The target was the bacterial small ribosomal subunit protein bS6.

Target sequence: MALFEHVLLLKQDLSSTDLSSELKNHEDTLKELHGNVVYKESWGLRNLAYPIKENKKAFYEFMNIEMPQENISQLNSKLNLNENVIRYLSIKVKSFGETPTLMNREKE

Starting antibody Fv, with heavy and light chains each numbered sequentially: VH: QVQLVQSGAEVKKPGASVKVSCKASGYTEGINLINWVRQAPGQGLEWIGVILPALGQTWLDQKFKDRVTITVDKSTSTAYMELSSLRSEDTAVYYCARNRVESYYFGYWGQGTLVTVSS VL: EIVLTQSPATLSLSPGERATLSCRASESIPEPPHGALNWFQQKPGQPPKLLIHAASKLASGVPSRFSGSGSGTDFTLTISSLEPEDFAVYFCQQLQPTTSTFGGGTKVEIK

The two are predicted to dock like this:
């Protein structure tokens, strides 16, 4: 099992219901790949430095995940096919840091 | 060892632009942010903005929103801060500083770049 | 924007004395995860060096004579017994999601 800091960028026009469904589907995919979500937080809808797939904004969703490292390529393949995910990032770490992060959307 | 190495000092005229570089080297754990901070002679520190290099996304202080562009070249692990329409009050040492997204402090700083704006 | 006011602007002391530096915020600084109050030391011609993070947590490699305390709007940096290398400028910083501000600094100088 490896640990990853993980971020999804999702299309700006998702409803809150669609966003919740996408995140649930993502968690189910991680479970199918023998992983799990250790921690999650929303960074909110934020402007992009440049348009991505015709989006000027994106929903940023941060997660601490664990999963077998050999399965990361399968996760990436599923994310590449998901039309609602416009970008993603996974960075392997030795340990998770402080959460919630300072990127957390709300102060309160 | 993590190091942030910045470009050398610059002298500019009012109305010009300056682009300061910040090259990161060494192992860094997790998702990291590169912040830009300046310090005018004899004064305190002023935060300018931040980039998340892995995603190329930036956030700027409102005071700088119209004049600053922060970018990254991922292939060289180098961040850039460009300040346009320079004024004499922009004379300062410009620092880059790094924090892990899961940390609440700037753990590593560049050596600083003096930008002098004079007629 | 949160304004940080540091006092005194200058603190003139001798080696071995206790230094007490104040940082006051215009509004409450939440503790992690919603914000952080940090302390930095800066010597001439050098970048700032982290001393204390999250109000009271000592950064790696920083001597135990440094300590931080406070919450809400009132924060304090204490140097229990000044060493010659401690004569420098000290800044407080608040750090929140995608924004940060710094105090104006307190210069600790030899009396």
């Amino acid at each position: 099992m490896a640990l990853f800091e993980h971020v999804l960028l999702l299309k700006q026009d998702l409803s809150s219901t669609d966003l919740s469904s996408e995140l649930k589907n993502h968690e189910d995919t991680l479970k199918e790949l023998h992983g799990n979500v250790v921690y999650k937080e929303s960074w909110g809808l934020r402007n992009l430095a440049y348009p991505i797939k015709e989006n000027k904004k994106a929903f940023y969703e941060f997660m601490n995940i664990e999963m077998p490292q050999e399965n990361i390529s399968q996760l990436n393949s599923k994310l590449n096919l998901n039309e609602n995910v416009i970008r993603y990032l996974s960075i392997k770490v030795k340990s998770f840091g402080e959460t919630p992060t300072l990127m957390n959307r709300e102060k309160e | 060892q993590v190091q942030l190495v910045q470009s050398g000092a610059e002298v500019k005229k009012p109305g010009a632009s300056v682009k300061v570089s910040c090259k990161a080297s060494g192992y860094t754990e997790g998702i990291n942010l590169i912040n830009w901070v300046r310090q005018a002679p004899g004064q305190g520190l002023e935060w300018i903005g931040v980039i998340l290099p892995a995603l190329g996304q930036t956030w700027l202080d409102q005071k700088f929103k119209d004049r600053v562009t922060i970018t990254v070249d991922k292939s060289t692990s180098t961040a850039y801060m460009e300040l346009s329409s320079l004024r004499s009050e922009d004379t300062a040492v410009y620092y880059c500083a790094r924090n892990r997204v899961e940390s609440y402090y700037f753990g590593y700083w560049g050596q600083g770049t003096l930008v002098t704006v004079s007629s | 924007e949160i304004v940080l006011t540091q006092s005194p602007a200058t603190l003139s002391l001798s080696p071995g004395e206790r230094a007490t530096l104040s940082c006051r915020a215009s509004e409450s600084i939440p503790e992690p995860p919603h914000g952080a109050l940090n302390w930095f030391q800066q010597k001439p011609g050098q970048p700032p060096k982290l001393l204390i993070h999250a109000a009271s947590k000592l950064a790696s490699g920083v001597p135990s004579r440094f300590s931080g305390s406070g919450s809400g709007t009132d924060f304090t940096l204490t140097i229990s017994s000044l060493e010659p290398e401690d004569f420098a400028v000290y800044f407080c910083q608040q750090l929140q999601p995608t924004t940060s501000t710094f105090g104006g600094g307190t210069k600790v100088e030899i009396k």

All structures and binding effects here are computed estimates that would need confirming by experiment.

The first step combined heavy Tyr27→Phe with light Gly35→Asp, and the predicted effect was negative. Heavy position 27 made no steady contact with or without its hydroxyl, while light position 35 lost a faint touch on target Leu102. The pose shifted, separating heavy Ile31, Leu52 and Ala54 from target Ile91, Trp43 and Leu89, respectively. That lost hydrophobic packing may have been the cost, though neither swap could be singled out.

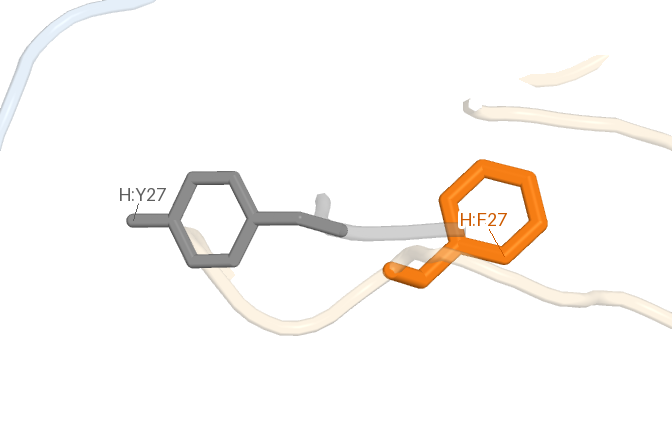
Heavy Tyr27→Phe, with the old side chain gray and the new one orange; target residues, blue in other close-ups, are too distant to appear. The close-ups each come from a single predicted structure, whose polar contacts are dashed; the discussion ignores those that don't recur across predictions.

Heavy Glu102→Phe had a strongly negative predicted effect. The glutamate had sat near the like charge of target Glu5, but had hydrogen-bonded to target Asn64 and the backbone of Gly97 and Glu98. Phenylalanine packed against target Glu5, Phe62 and their neighbors without making those bonds, and heavy Arg100 lost its bond to the target Ser95 backbone. Removing the repulsion apparently did not compensate for fitting a rigid ring here.

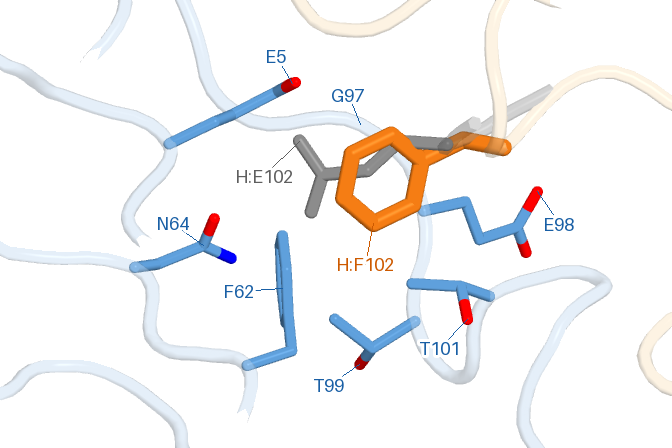
Heavy Glu102→Phe with target Glu5, Phe62, Asn64, Gly97 and Glu98.

For heavy Ile31→Asn, the prediction was also strongly negative. Isoleucine had packed on target Glu5, Leu89 and Ile91 while its backbone hydrogen-bonded to Glu5. The variant could not be placed reliably on the target, suggesting that a polar amide was a poor substitute against this largely hydrophobic strand surface.

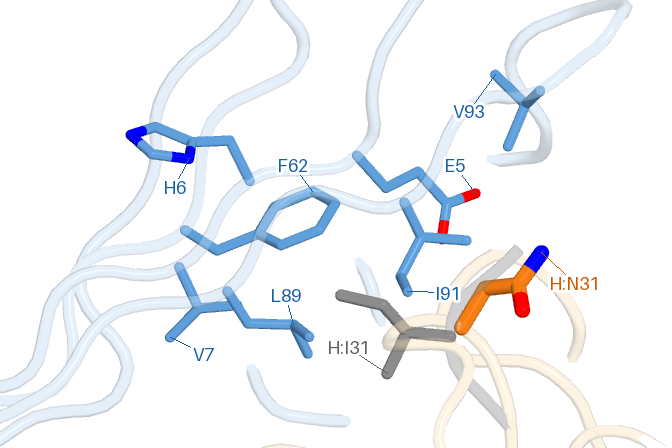
Heavy Ile31→Asn overlaid on the earlier pose, with target Glu5, Leu89 and Ile91.

Light Pro33→Arg gave a positive predicted effect and became the parent sequence. Proline had rested on target Thr99 and Pro100, whereas arginine only grazed target Asn104, Arg105 and Glu106. Such faint contacts did not explain the gain. Releasing proline's backbone constraint may have helped the CDR-L1 loop settle.

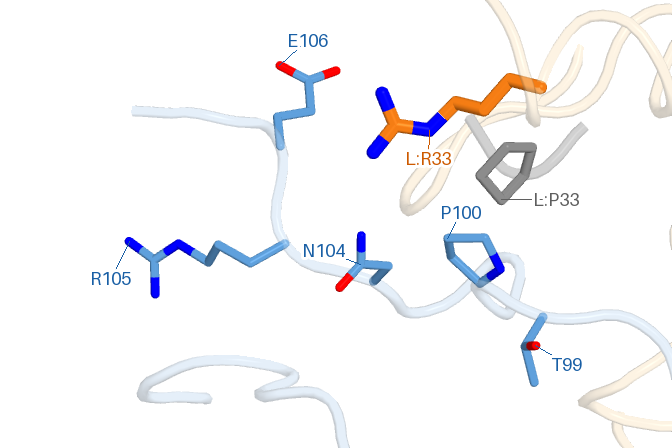
Light Pro33→Arg with target Thr99, Pro100 and Asn104 to Glu106.

The next step paired heavy Ser103→Arg with light His34→Asn. Its predicted effect was positive, and both swaps entered the parent sequence. Serine had merely brushed target Leu102, but the long, cationic arginine formed a salt bridge with target Glu98. Light position 34 went from no steady contact to a light touch on target Arg105, and heavy Ile31 traded target Ile91 for Phe62. The salt bridge was a plausible source of the gain, although neither swap was tested alone.

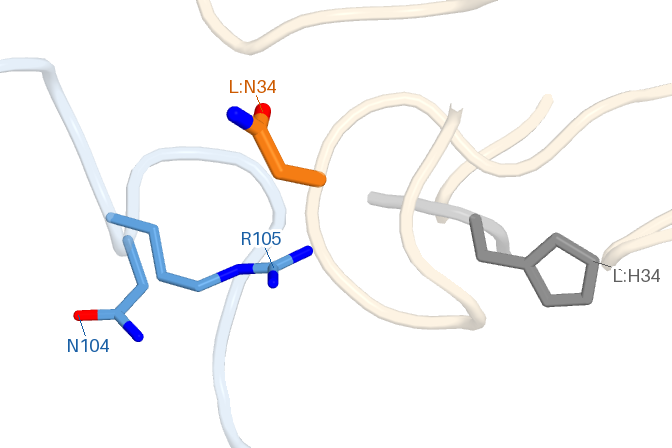
Light His34→Asn with target Asn104 and Arg105.

Together, heavy Gly30→Leu and heavy Val101→Ile had a large negative predicted effect. Glycine had lain just within reach of target Glu5, Ile91 and Val93. Valine had packed on target Trp43, Thr101 and Met103 and made a backbone hydrogen bond with target Leu102. No dependable pose emerged for the variant. Both swaps added bulk, so crowding was possible at either site, as was a loss of glycine's flexibility.

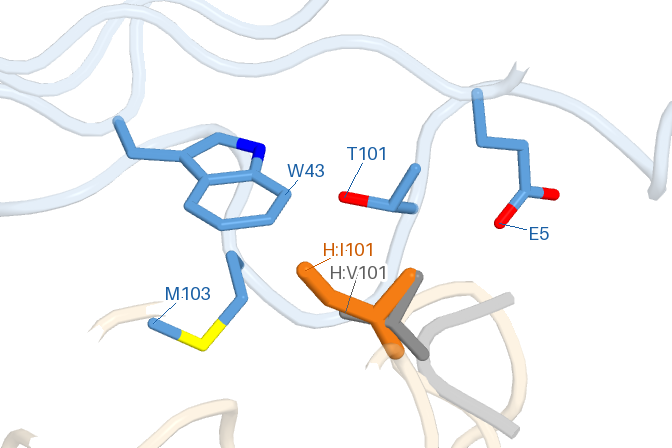
Heavy Val101→Ile overlaid on the earlier pose, with target Glu5, Trp43, Thr101 and Met103.

The predicted effect of heavy Tyr104→Leu was sharply negative. Tyrosine had hydrogen-bonded to the backbone of target Pro100 and Thr101 and packed against target Thr101 and Leu102. With leucine, the placement of the antibody became uncertain. The site probably needed the ring, the hydroxyl or both, which an aliphatic side chain could not supply.

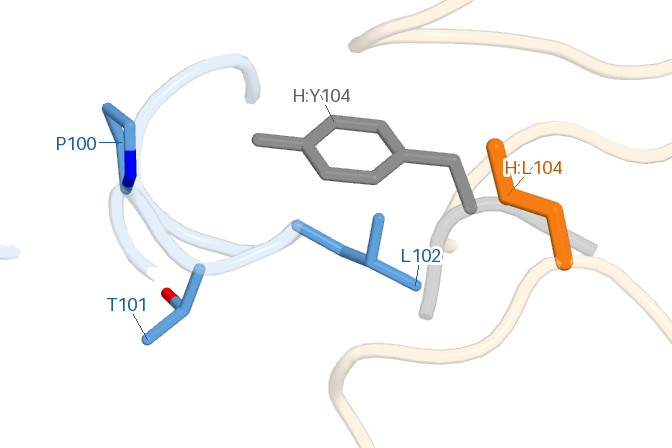
Heavy Tyr104→Leu with target Pro100, Thr101 and Leu102.

Reverting with light Arg33→Pro produced a strongly negative prediction. Arginine had by then been packing against target Arg105, despite their like charges, and proline returned to target Pro100. Heavy Trp59 lost its packing on target Tyr60, heavy Tyr104 lost its packing on target Thr101, and heavy Lys74 approached the like-charged target Arg87. The penalty may therefore have come from changes across the interface.

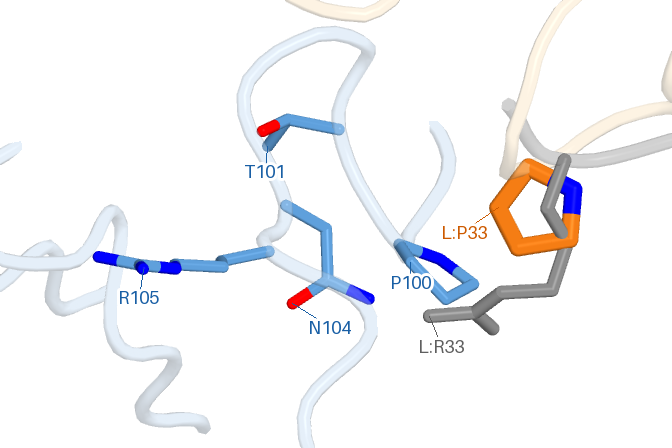
Light Arg33→Pro with target Pro100, Thr101, Asn104 and Arg105.

Heavy Gln57→Glu and heavy Glu102→Leu together had a positive predicted effect and were carried into the parent sequence. Heavy Glu57 kept glutamine's packing on target Leu48 and its hydrogen bond to the Ala49 backbone, and added packing on target Tyr60. Heavy position 102 left the like charge of target Glu5 and its contacts with Gly97 and Glu98, settling as leucine against target Tyr39, Glu41 and Phe62.

The pose shifted too. Heavy Leu52 reached target Phe62 and heavy Trp59 bonded to the target Asn47 backbone, while heavy Ala54 and Leu55 left target Leu89 and Leu9. Leucine may have fitted the aromatic surface in a way the larger phenylalanine had not, but the backgrounds differed and the credit belonged to the pair.

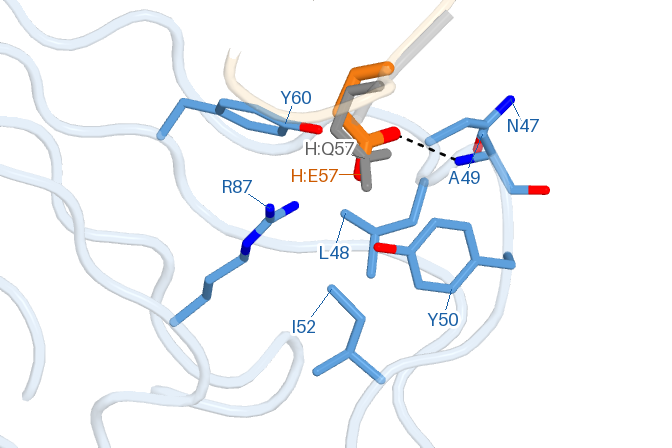
Heavy Gln57→Glu with target Leu48, Ala49, Tyr60 and Arg87.

Combining heavy Ile31→Phe with heavy Thr58→Pro was strongly negative in the prediction. Phenylalanine kept isoleucine's contacts with target Glu5 and Ile91 and spread onto His6, Val7, Phe62 and Leu89. Proline lost threonine's faint contact with target Ala49. In the shifted pose, heavy Glu29 lost its packing on target Lys94 and its bond to the Ser95 backbone, and heavy Leu52 left target Phe62. Either the bulky ring or the proline could have displaced the loops, offsetting the wider local packing.

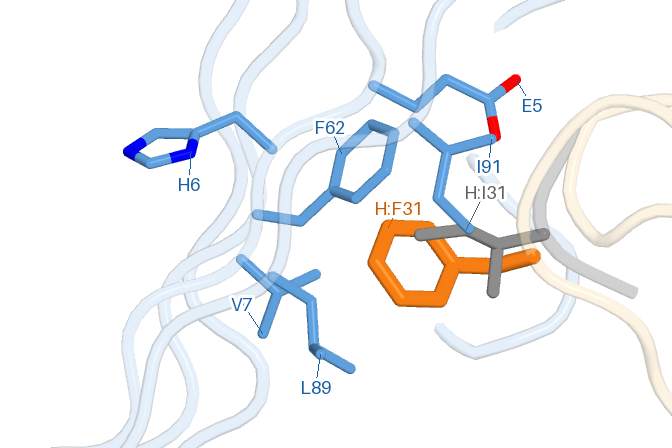
Heavy Ile31→Phe with target Glu5, Val7, Phe62, Leu89 and Ile91.

Heavy Leu52→Gln brought a large negative predicted effect. Leucine had lain against the rings of target Trp43 and Phe62, and the glutamine variant yielded no trustworthy pose. Burying an amide against aromatic side chains likely cost hydration without providing good hydrogen-bond partners.

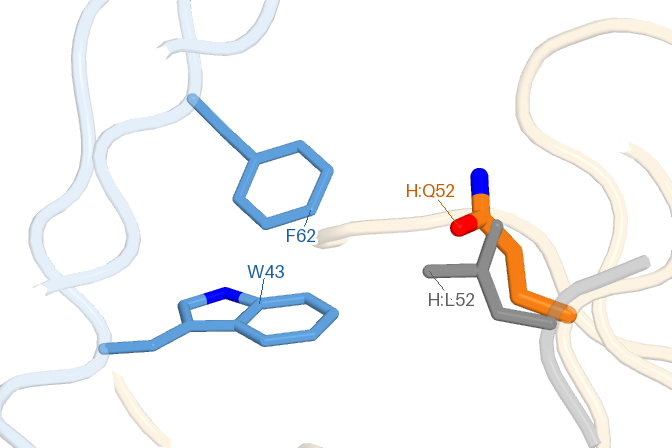
Heavy Leu52→Gln overlaid on the earlier pose, with target Trp43 and Phe62.

With heavy Leu102→Ser, the computed effect was markedly negative. Serine gave up leucine's packing on target Tyr39, Glu41 and Phe62. It instead hydrogen-bonded to target Glu5, touched Gly97 and made a backbone bond with Glu98. The pose moved, and heavy Leu52 lost both target Trp43 and Phe62. The new polar contacts seemed a poor exchange for that hydrophobic cluster.

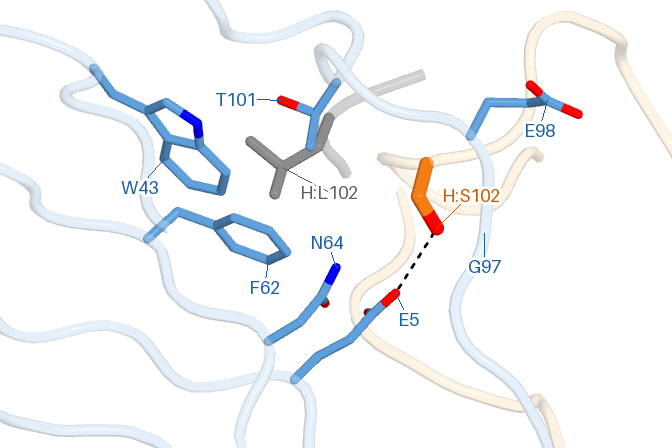
Heavy Leu102→Ser with target Glu5, Phe62, Gly97 and Glu98.

A step joining heavy Leu102→Gly and light Asn34→Ile had a strongly negative predicted effect. Glycine replaced leucine's packing with only a backbone bond to target Glu98. Asparagine had packed on target Glu41 and hydrogen-bonded with it and the Ser42 backbone, whereas isoleucine made no steady contact. The pose shifted, again parting heavy Leu52 from target Phe62. This resembled the serine result, though either swap could have contributed.

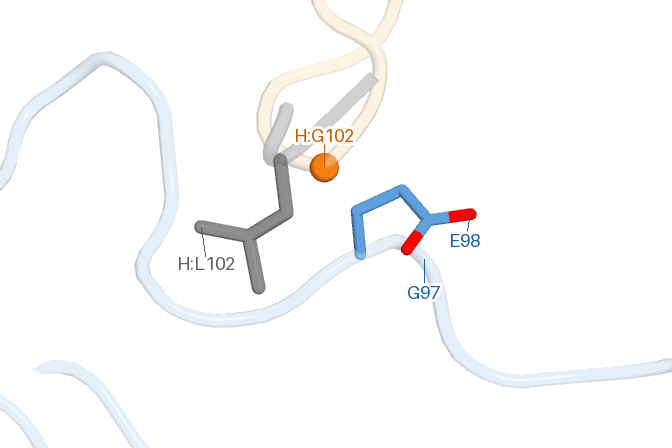
Heavy Leu102→Gly with target Gly97 and Glu98.

Reversing a charge through heavy Glu57→Lys gave a deeply negative prediction. Glutamate had packed between target Leu48 and Tyr60 and bonded to the Ala49 backbone, but the lysine variant had no reliable placement. Glutamine and glutamate can both accept a backbone hydrogen bond, while the lysine side chain cannot. Repulsion from nearby target Arg87 may have added to the penalty.

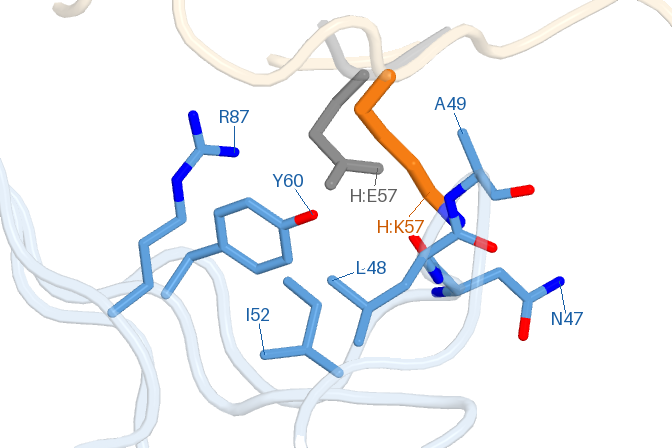
Heavy Glu57→Lys overlaid on the earlier pose, with target Leu48, Ala49, Tyr60 and Arg87.

Light Arg33→Pro, applied to the updated parent sequence, had a strongly negative predicted effect. Arginine had packed on target Glu41, and proline touched both Glu41 and Tyr39. However, neighboring light Asn34 lost its packing on target Glu41 and its bond to the Ser42 backbone. Proline had now fared worse than arginine in differing poses, which pointed more toward loop conformation than toward any one contact.

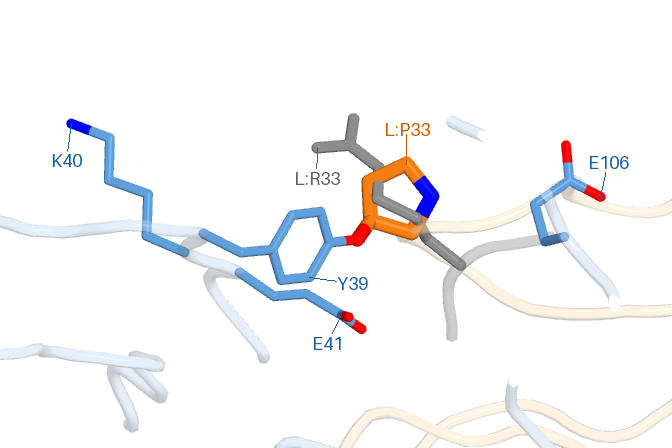
Light Arg33→Pro with target Tyr39, Lys40 and Glu41.

The prediction for light Thr98→His was heavily negative. Threonine had packed on target Trp43 and hydrogen-bonded to target Arg46. Histidine instead packed on target Met103 and bonded to its backbone. As the pose shifted, heavy Leu55 lost target Arg87 and heavy Leu52 lost target Phe62. The imidazole was perhaps too large for the niche that the small hydroxyl side chain had filled.

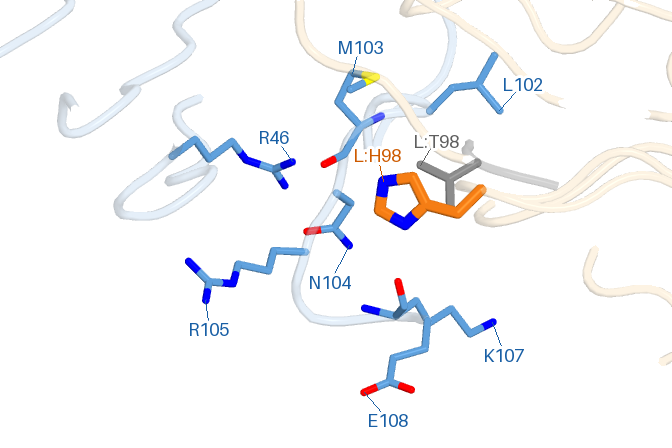
Light Thr98→His with target Arg46, Leu102 and Met103.

Heavy Ile31→Val with heavy Leu52→Gln had a large negative predicted effect. The isoleucine had contacted target Glu5 and Ile91, and the leucine target Trp43 and Phe62, but the variant could not be positioned with confidence. The glutamine swap had done the same alone, so this step said little about valine.

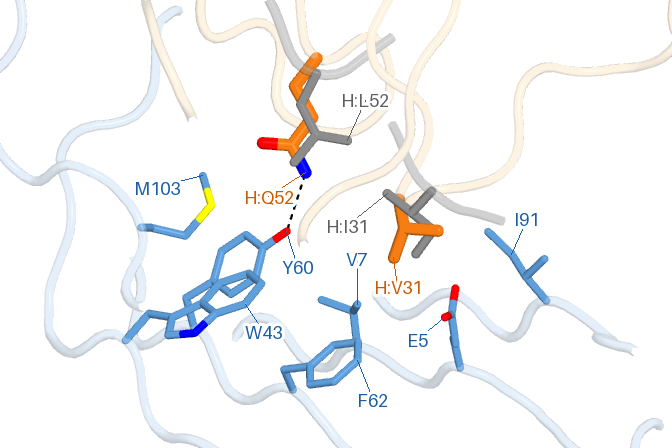
Heavy Ile31→Val and Leu52→Gln with target Glu5, Trp43, Phe62 and Ile91.

The best design overall carried heavy Gln57→Glu, Glu102→Leu and Ser103→Arg, plus light Pro33→Arg and His34→Asn. It was predicted to be far better than the start, with a confidently modelled interface.

Final sequence: VH: QVQLVQSGAEVKKPGASVKVSCKASGYTEGINLINWVRQAPGQGLEWIGVILPALGETWLDQKFKDRVTITVDKSTSTAYMELSSLRSEDTAVYYCARNRVLRYYFGYWGQGTLVTVSS VL: EIVLTQSPATLSLSPGERATLSCRASESIPEPRNGALNWFQQKPGQPPKLLIHAASKLASGVPSRFSGSGSGTDFTLTISSLEPEDFAVYFCQQLQPTTSTFGGGTKVEIK

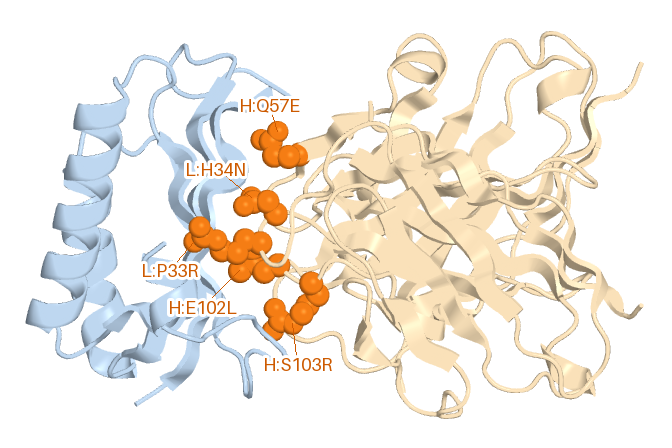
The final complex, with the target pale blue, the antibody pale orange and side chains that differ from the start as orange spheres.

The predictions favored medium-sized aliphatic side chains across the target's strands. Heavy Leu52, Val101 and Leu102 covered target Phe62 and its neighbors Trp43 and Tyr39, heavy Ile31 lay on target Glu5 and Ile91, and heavy Leu55 rested on target Val7, Arg87 and Leu89.

Around that core, they favored complementary polar groups: a hydrogen-bond acceptor at heavy 57 for the target Ala49 backbone, tyrosine at heavy 104 for target Glu41 and Trp43, and a small hydroxyl at light 98 for target Arg46. Light Arg33 and Asn34 met target Glu41. Heavy Arg100 and light Lys57, both unvaried, formed salt bridges with target Glu5 and Glu98, while heavy Arg103 ended up bonded to the backbone of target Phe96 and Glu98.

The predictions disfavored polar amides at heavy 31 and 52, serine or phenylalanine at heavy 102, lysine at heavy 57, leucine at heavy 104, histidine at light 98 and proline at light 33. Extra local contacts generally did not pay when the packing on target Trp43 or Phe62 came apart.